# Side-chain substitutions in a minibinder for a chemoreceptor zinc-binding protein

An exposed isoleucine near the end of a helix marked the binding site on the target, a chemoreceptor zinc-binding domain-containing protein from Legionellaceae. All structures and binding outcomes here were predicted, with no laboratory measurement behind them.

Target sequence, possibly one domain of the protein: MAAFTSVTQNELQQIISQLEQAIYNHQQWHNSLIRTLICRLPGDNNDLQPDAHTRCRFGQWYYSGIPKEIQEHPGIINIGVSHQRMHQLTAQLLQKASMPEGIAPIDYNHFANALEQMRLELSALKMSWNI

Starting binder, 83 residues: LSAPQRRVLRALENGASDEELEEAYLAFLYEDVDDEEQKEIVRRRFAERKRELPREAIRAIQYRALSGEAAFERLERGEEAAS

That isoleucine, target Ile38, lay against binder helices 2, 3 and 4. Helix 3 also met the target loop bearing Arg40, while helix 4 ran along the target from Pro105 to Lys126. Each mutant was made from, and compared with, the best design so far, called the baseline. All substitutions were in the binder.

(1) The first mutant changed Arg45 to Glu and Leu75 to Arg. Arg45, in helix 3, had rested on target Cys39 and Leu41, and Leu75, in helix 4, on target Leu120. Predicted binding was about the same, and neither substitution was kept. Glu45 only grazed target Leu41, but Arg75 still met target Leu120, presumably through the hydrocarbon stem of its side chain.

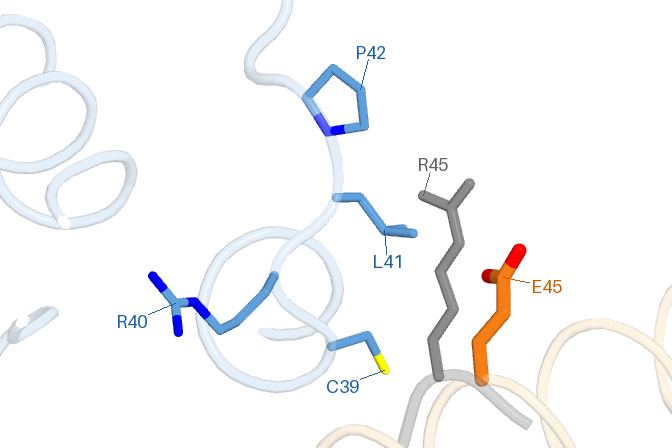
Arg45 to Glu, with the old side chain gray, the new one orange, and target Cys39, Arg40, Leu41 and Pro42 blue. Only one of the repeated predictions is pictured each time, with dashes for its possible hydrogen bonds; only those that persist from model to model count as bonds in the text.

(2) Arg49 to Gln, in helix 3, was combined with Gln62 to Leu and Glu79 to Leu, in helix 4. Arg49 had hydrogen-bonded to the backbone of target Leu37 and touched target Ile38 and Arg40. Gln62 had also touched target Ile38, while Glu79 had no steady partner. The mutant outperformed the start in silico and became the baseline. Gln49 hydrogen-bonded to the backbone of target Arg40, Leu62 lay on target Ile38, and Leu79 reached target Met127. Less repulsion between arginines or better nonpolar packing could have accounted for the gain.

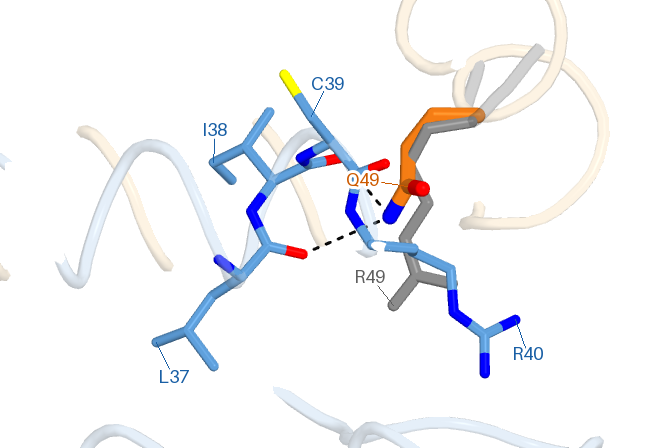
Arg49 to Gln beside target Leu37, Ile38, Cys39 and Arg40.

(3) Next came Phe28 to Ser, Leu53 to Lys and Ala60 to Gly, at positions that had touched target Ile34, Arg40 and Pro105, respectively. The mutant was expected to be a far weaker binder and was discarded. It could not be placed reliably on the target. Plausible causes included the loss of an aromatic ring from helix 2, a positive charge beside target Arg40, and a flexible glycine in helix 4.

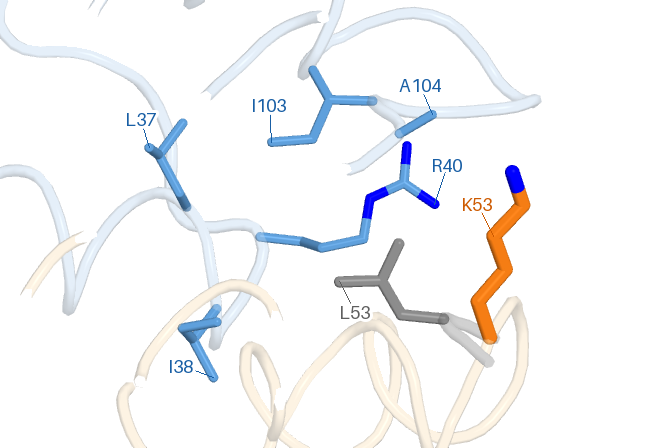
Leu53 to Lys, overlaid on the baseline's pose, near target Ile38, Arg40 and Ile103.

(4) Ala3 to Glu and Gln38 to Glu, both without steady target contacts, accompanied Gly68 to Leu in helix 4, where the glycine had brushed target Arg119. The computed outcome hardly moved, so the baseline stayed. Leu68 reached target Leu115 and Glu116, while binder Phe72 shifted toward target Glu116 and left target Ile23, Leu120 and Ser123. The gains and losses may have cancelled.

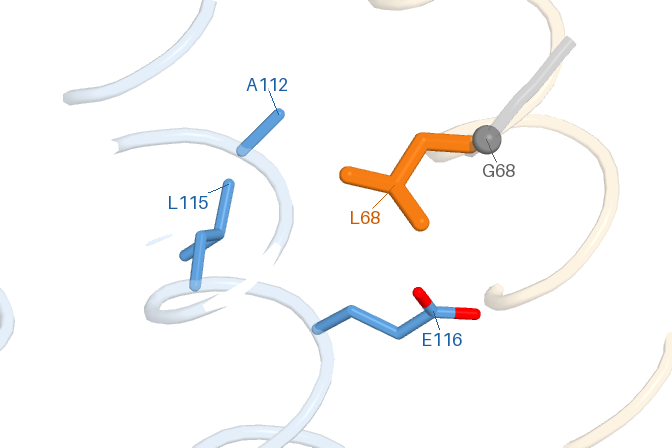
Gly68 to Leu facing target Ala112, Leu115 and Glu116.

(5) Gly68 to Leu was paired with Ala71 to Arg, one turn along the helix, where the alanine had no lasting contact. This mutant matched the baseline in silico and was set aside. Arg71 formed a salt bridge with target Glu116 and Leu68 sat as before, but binder Phe72 again left target Ile23 and Ser123. Exposed salt bridges often add little, because water already solvates both charges well.

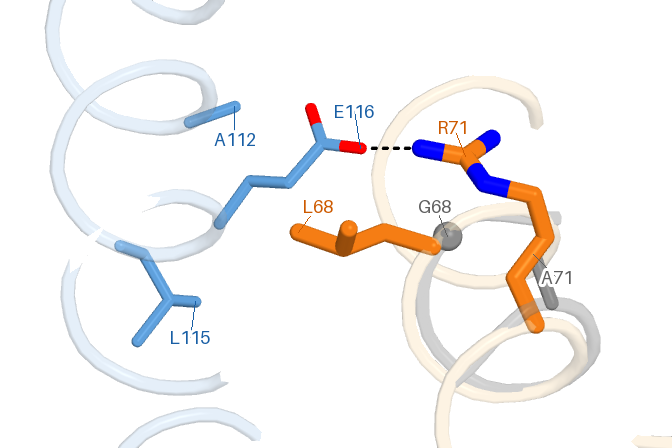
Gly68 to Leu and Ala71 to Arg with target Ala112, Leu115 and Glu116.

(6) The substitutions were Leu29 to Lys, Leu53 to Tyr and Glu76 to Pro. Leu29, in helix 2, had lain against target Arg35 and Cys39, and Leu53 against target Arg40. Glu76 had made polar bonds to target Ser123 and Lys126. The mutant underperformed severely in silico and was dropped. No dependable bound structure emerged. Proline may have disrupted helix 4, and lysine may have been repelled by target Arg35.

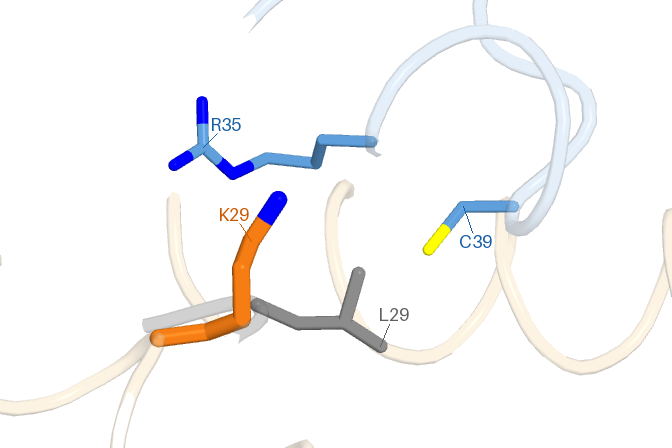
Leu29 to Lys, overlaid on the baseline's pose, beside target Arg35 and Cys39.

(7) Gln49 to Arg and Leu79 to Glu restored two starting residues. Gln49 had engaged target Cys39 and Arg40, and Leu79 target Met127. Predicted binding held roughly level, and the baseline was retained. Arg49 and Glu79 only skimmed target Ile38 and Met127, respectively. Because this mutant differed from the start solely by Gln62 to Leu, a nonpolar partner for target Ile38 probably supplied much of the earlier gain.

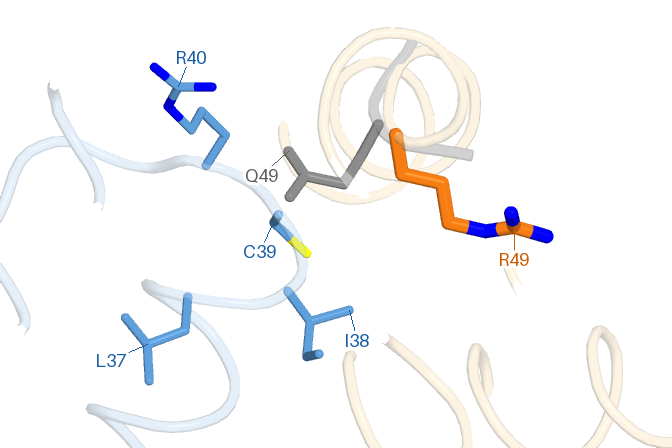
Gln49 to Arg near target Leu37, Ile38, Cys39 and Arg40.

(8) Glu52 to Asp, Leu62 to Arg and Phe72 to Leu were made together. Glu52 had formed a salt bridge with target Arg40, Leu62 had covered target Ile38, and Phe72 had spanned target Ile23, Arg119, Leu120 and Ser123. Expected to be a much weaker binder, the mutant was rejected. Its position on the target was uncertain. A charge forced against target Ile38 was a likely cause, although the two shortened side chains could have contributed.

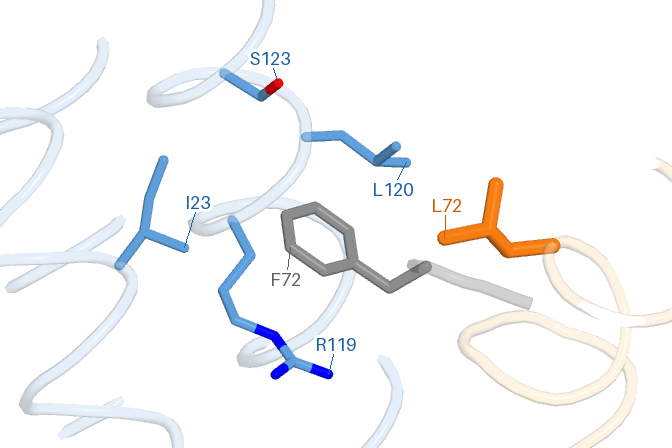
Phe72 to Leu among target Ile23, Arg119, Leu120 and Ser123.

(9) This mutant carried Asp32 to Glu, Arg45 to Phe and Glu80 to Trp. Asp32, in a loop, had paired with target Arg35, Arg45 had bonded to the backbone of target Arg40, and Glu80 had touched target Met127. It fared about as well as the baseline in silico and was not adopted. Phe45 lay on target Cys39 and Leu41, and Trp80 on target Met127, perhaps offsetting the lost salt bridge and hydrogen bond.

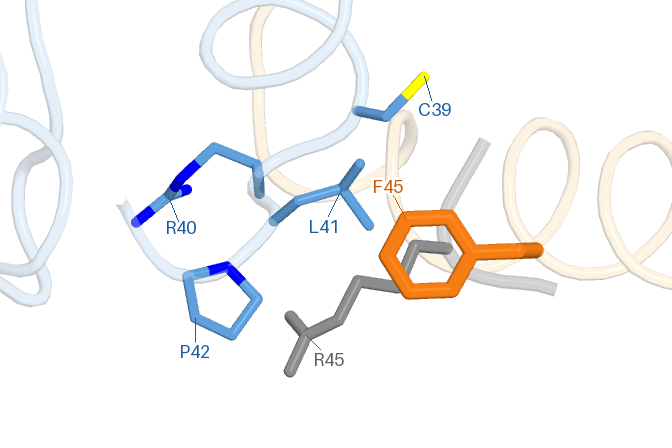
Arg45 to Phe beside target Cys39, Arg40, Leu41 and Pro42.

(10) Ile41 to Tyr, Phe72 to Trp and Leu75 to Tyr introduced larger, aromatic side chains. Ile41, in helix 3, had lacked a steady partner, while the other two had shared target Leu120. Little changed in predicted binding, and the baseline stood. Tyr41 reached target Leu41, and Trp72 and Tyr75 stayed on target Leu120, but binder Glu76 lost its bonds to target Ser123 and Lys126. The added bulk apparently traded one interaction for another.

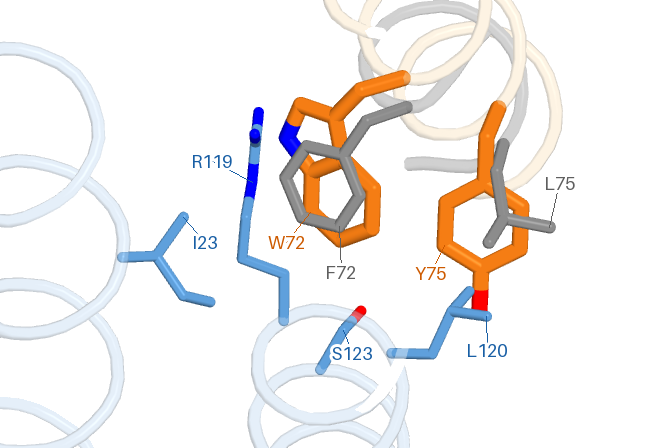
Phe72 to Trp and Leu75 to Tyr with target Ile23, Arg119, Leu120 and Ser123.

(11) Gln49 to Thr, beside target Arg40, was joined by Arg64 to Thr and Ala65 to Leu in helix 4. Arg64 had stretched across target Tyr108 and Ala112 to bond with target Asn113 and Glu116, and Ala65 had nestled against target Ile34 and Tyr108. The mutant underperformed by a wide margin in silico and was abandoned. No trustworthy complex was obtained. Threonine probably lacked the reach of Arg64, and leucine may have overfilled the alanine's space.

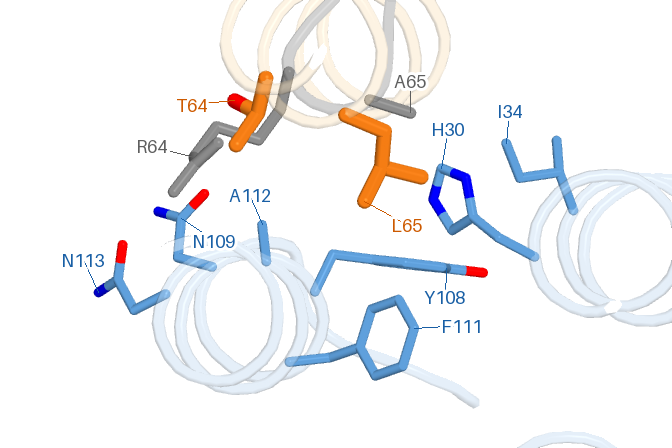
Arg64 to Thr and Ala65 to Leu near target Ile34, Tyr108, Ala112 and Asn113.

(12) Leu53 to Thr shortened a loop residue that had touched target Arg40, and Phe72 to Ala removed the ring lying on target Ile23, Arg119, Leu120 and Ser123. Expected binding was essentially unchanged, and neither was carried forward. Thr53 had no steady contact and Ala72 kept only target Arg119, while binder Glu76 moved onto target Ile23. The ring therefore seemed dispensable.

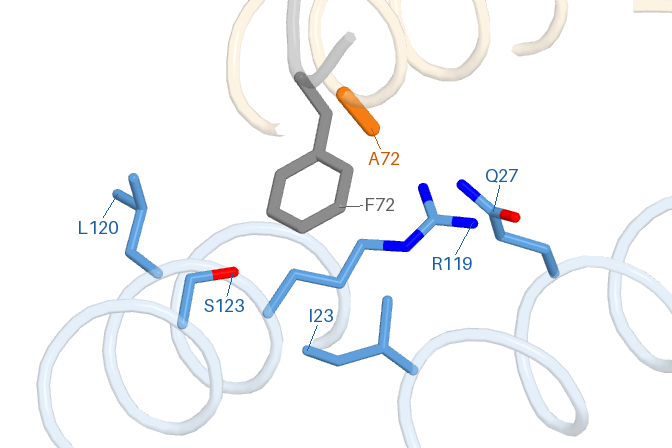
Phe72 to Ala with target Ile23, Gln27, Arg119, Leu120 and Ser123.

(13) Leu12 to Ile, at a helix 1 position without steady target contact, came with Phe72 to Met, which replaced the same ring. The mutant was expected to be a stronger binder and became the baseline. Met72 lay along target Glu116, Arg119 and Leu120, and Ile12 stayed off the interface. Around target Ile38, binder Leu29 and Phe46 took over from Ile58 and Ile61. Flexible methionine may have fitted the target helix better, but the two substitutions were not tested separately.

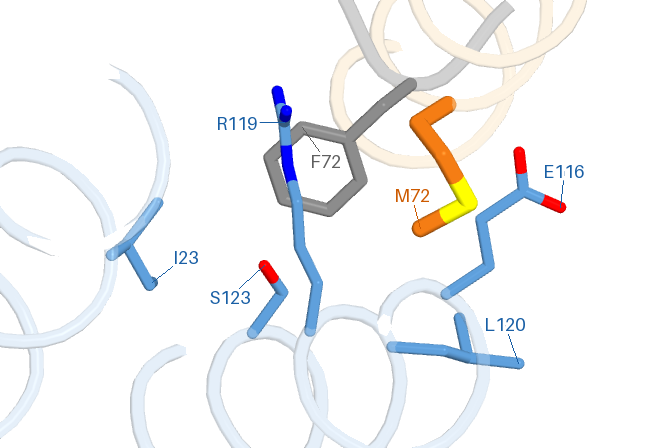
Phe72 to Met among target Ile23, Glu116, Arg119, Leu120 and Ser123.

(14) Gly68 to Leu was tried on this baseline with Ala82 to Asn. The glycine had just reached target Glu116, and the alanine had no stable contact. The result was a tie in silico, leaving the baseline in place. Leu68 covered target Ala112, Leu115 and Glu116, while binder Glu69 switched from target Gln27 to His30. Filling this space again appeared to rearrange neighbouring contacts without net benefit.

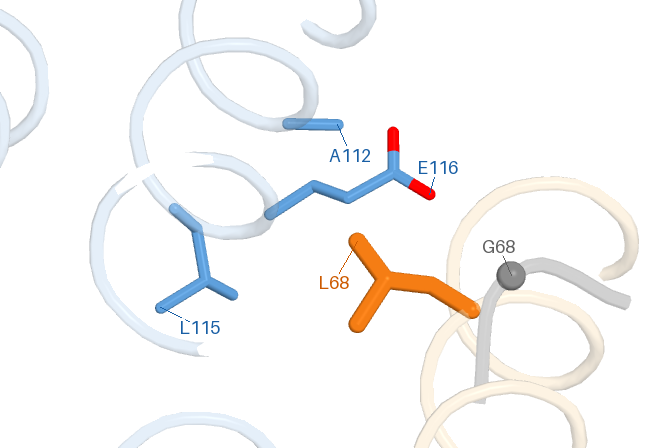
Gly68 to Leu beside target Ala112, Leu115 and Glu116.

(15) Arg45 to Glu was combined with Gly68 to Asn. Arg45 had touched target Cys39 and bonded to the backbone of target Arg40, while Gly68 had grazed target Glu116. This mutant underperformed in silico and was discarded. Glu45 met target Cys39 and Leu41 without the hydrogen bond, Asn68 met target Glu116, and binder Ile61 left target Pro105. Since Glu45 had been tolerated in mutant 1, the cost may have come from asparagine or from the changed surroundings, which now lacked binder Arg49.

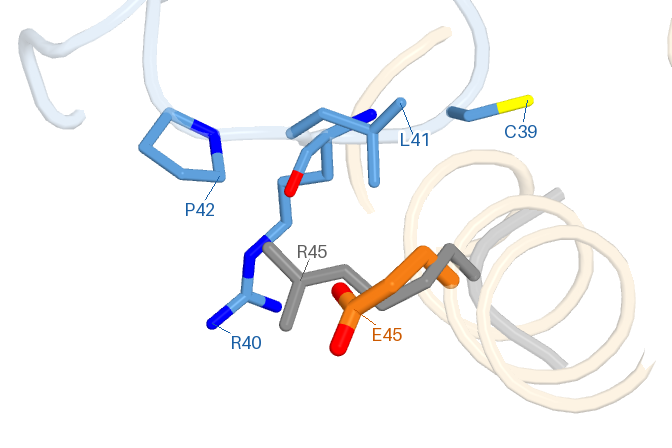
Arg45 to Glu near target Cys39, Arg40, Leu41 and Pro42.

(16) Asp18 to Pro, in helix 2 and off the interface, accompanied Gly68 to Leu at the edge of target Glu116. The mutant was predicted to bind about equally well and was not kept. Leu68 again covered target Ala112, Leu115 and Glu116. Binder Phe28 and Glu31 gained bonds to target Arg35, possibly balancing hydrogen bonds lost by binder Leu29 and Glu69.

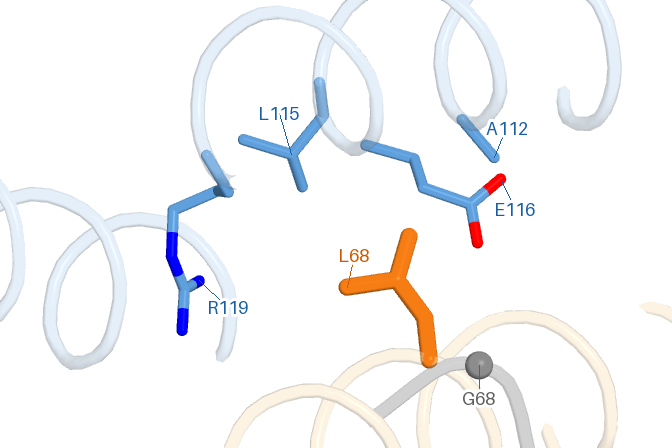
Gly68 to Leu with target Ala112, Leu115, Glu116 and Arg119.

(17) Met72 to Phe, Glu76 to Leu and Leu79 to Glu altered one face of helix 4. Met72 had touched target Glu116, Arg119 and Leu120, Glu76 had bonded to target Arg119 and Ser123, and Leu79 had rested on target Ser123 and Ala124. Computed binding was comparable, and the baseline remained. Phe72 and Leu76 both reached target Ile23, while Glu79 took over the hydrogen bond to target Ser123. This end of the helix evidently allowed more than one arrangement.

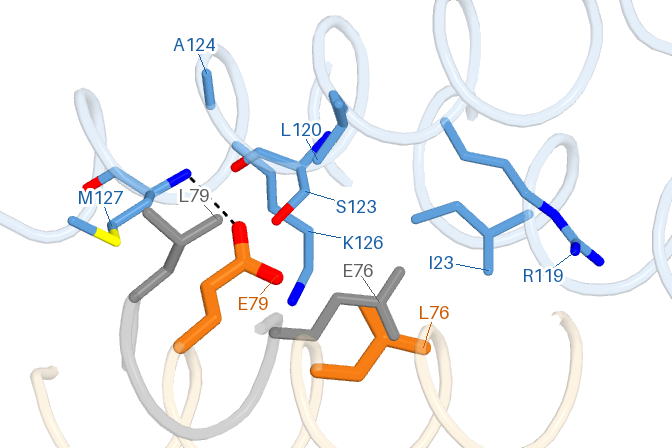
Leu79 to Glu and Glu76 to Leu near target Ile23, Arg119, Ser123 and Met127.

The best design was mutant 13, which was expected to be a far stronger binder than the start. It carried Leu12 to Ile, Arg49 to Gln, Gln62 to Leu, Phe72 to Met and Glu79 to Leu.

Final sequence: LSAPQRRVLRAIENGASDEELEEAYLAFLYEDVDDEEQKEIVRRRFAEQKRELPREAIRAILYRALSGEAAMERLERGLEAAS

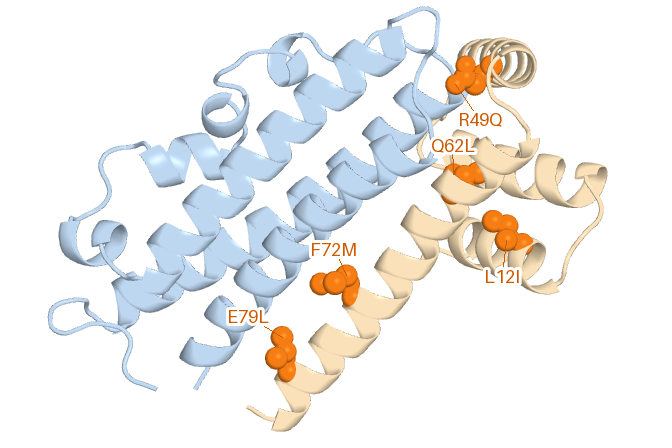
The final complex, with the target pale blue, the binder pale orange, and side chains that differ from the start as orange spheres.

The predictions favored nonpolar cover for target Ile34 and Ile38, supplied by binder Phe28, Leu29 and Phe46. Leucine at position 62 was the best-supported substitution, although it had no steady target contact in the final model. In helix 4, the favored designs kept Ala60 and Ile61 against target Pro105, a small Ala65 against target Tyr108, and a long Arg64 reaching target Asn113 and Glu116. Acidic binder residues at 32, 52 and 69 complemented target Arg35, Arg40 and Arg119. Methionine suited position 72, though other nonpolar residues were tolerated, and extra bulk at 68, 75 or 80 brought no evident gain.

The evidence on what to avoid came only from combined substitutions. With that caution, the predictions favored keeping positive charge out of binder positions 29, 53 and 62, preserving side-chain size at 28, 64 and 65, and adding no proline or glycine to helix 4.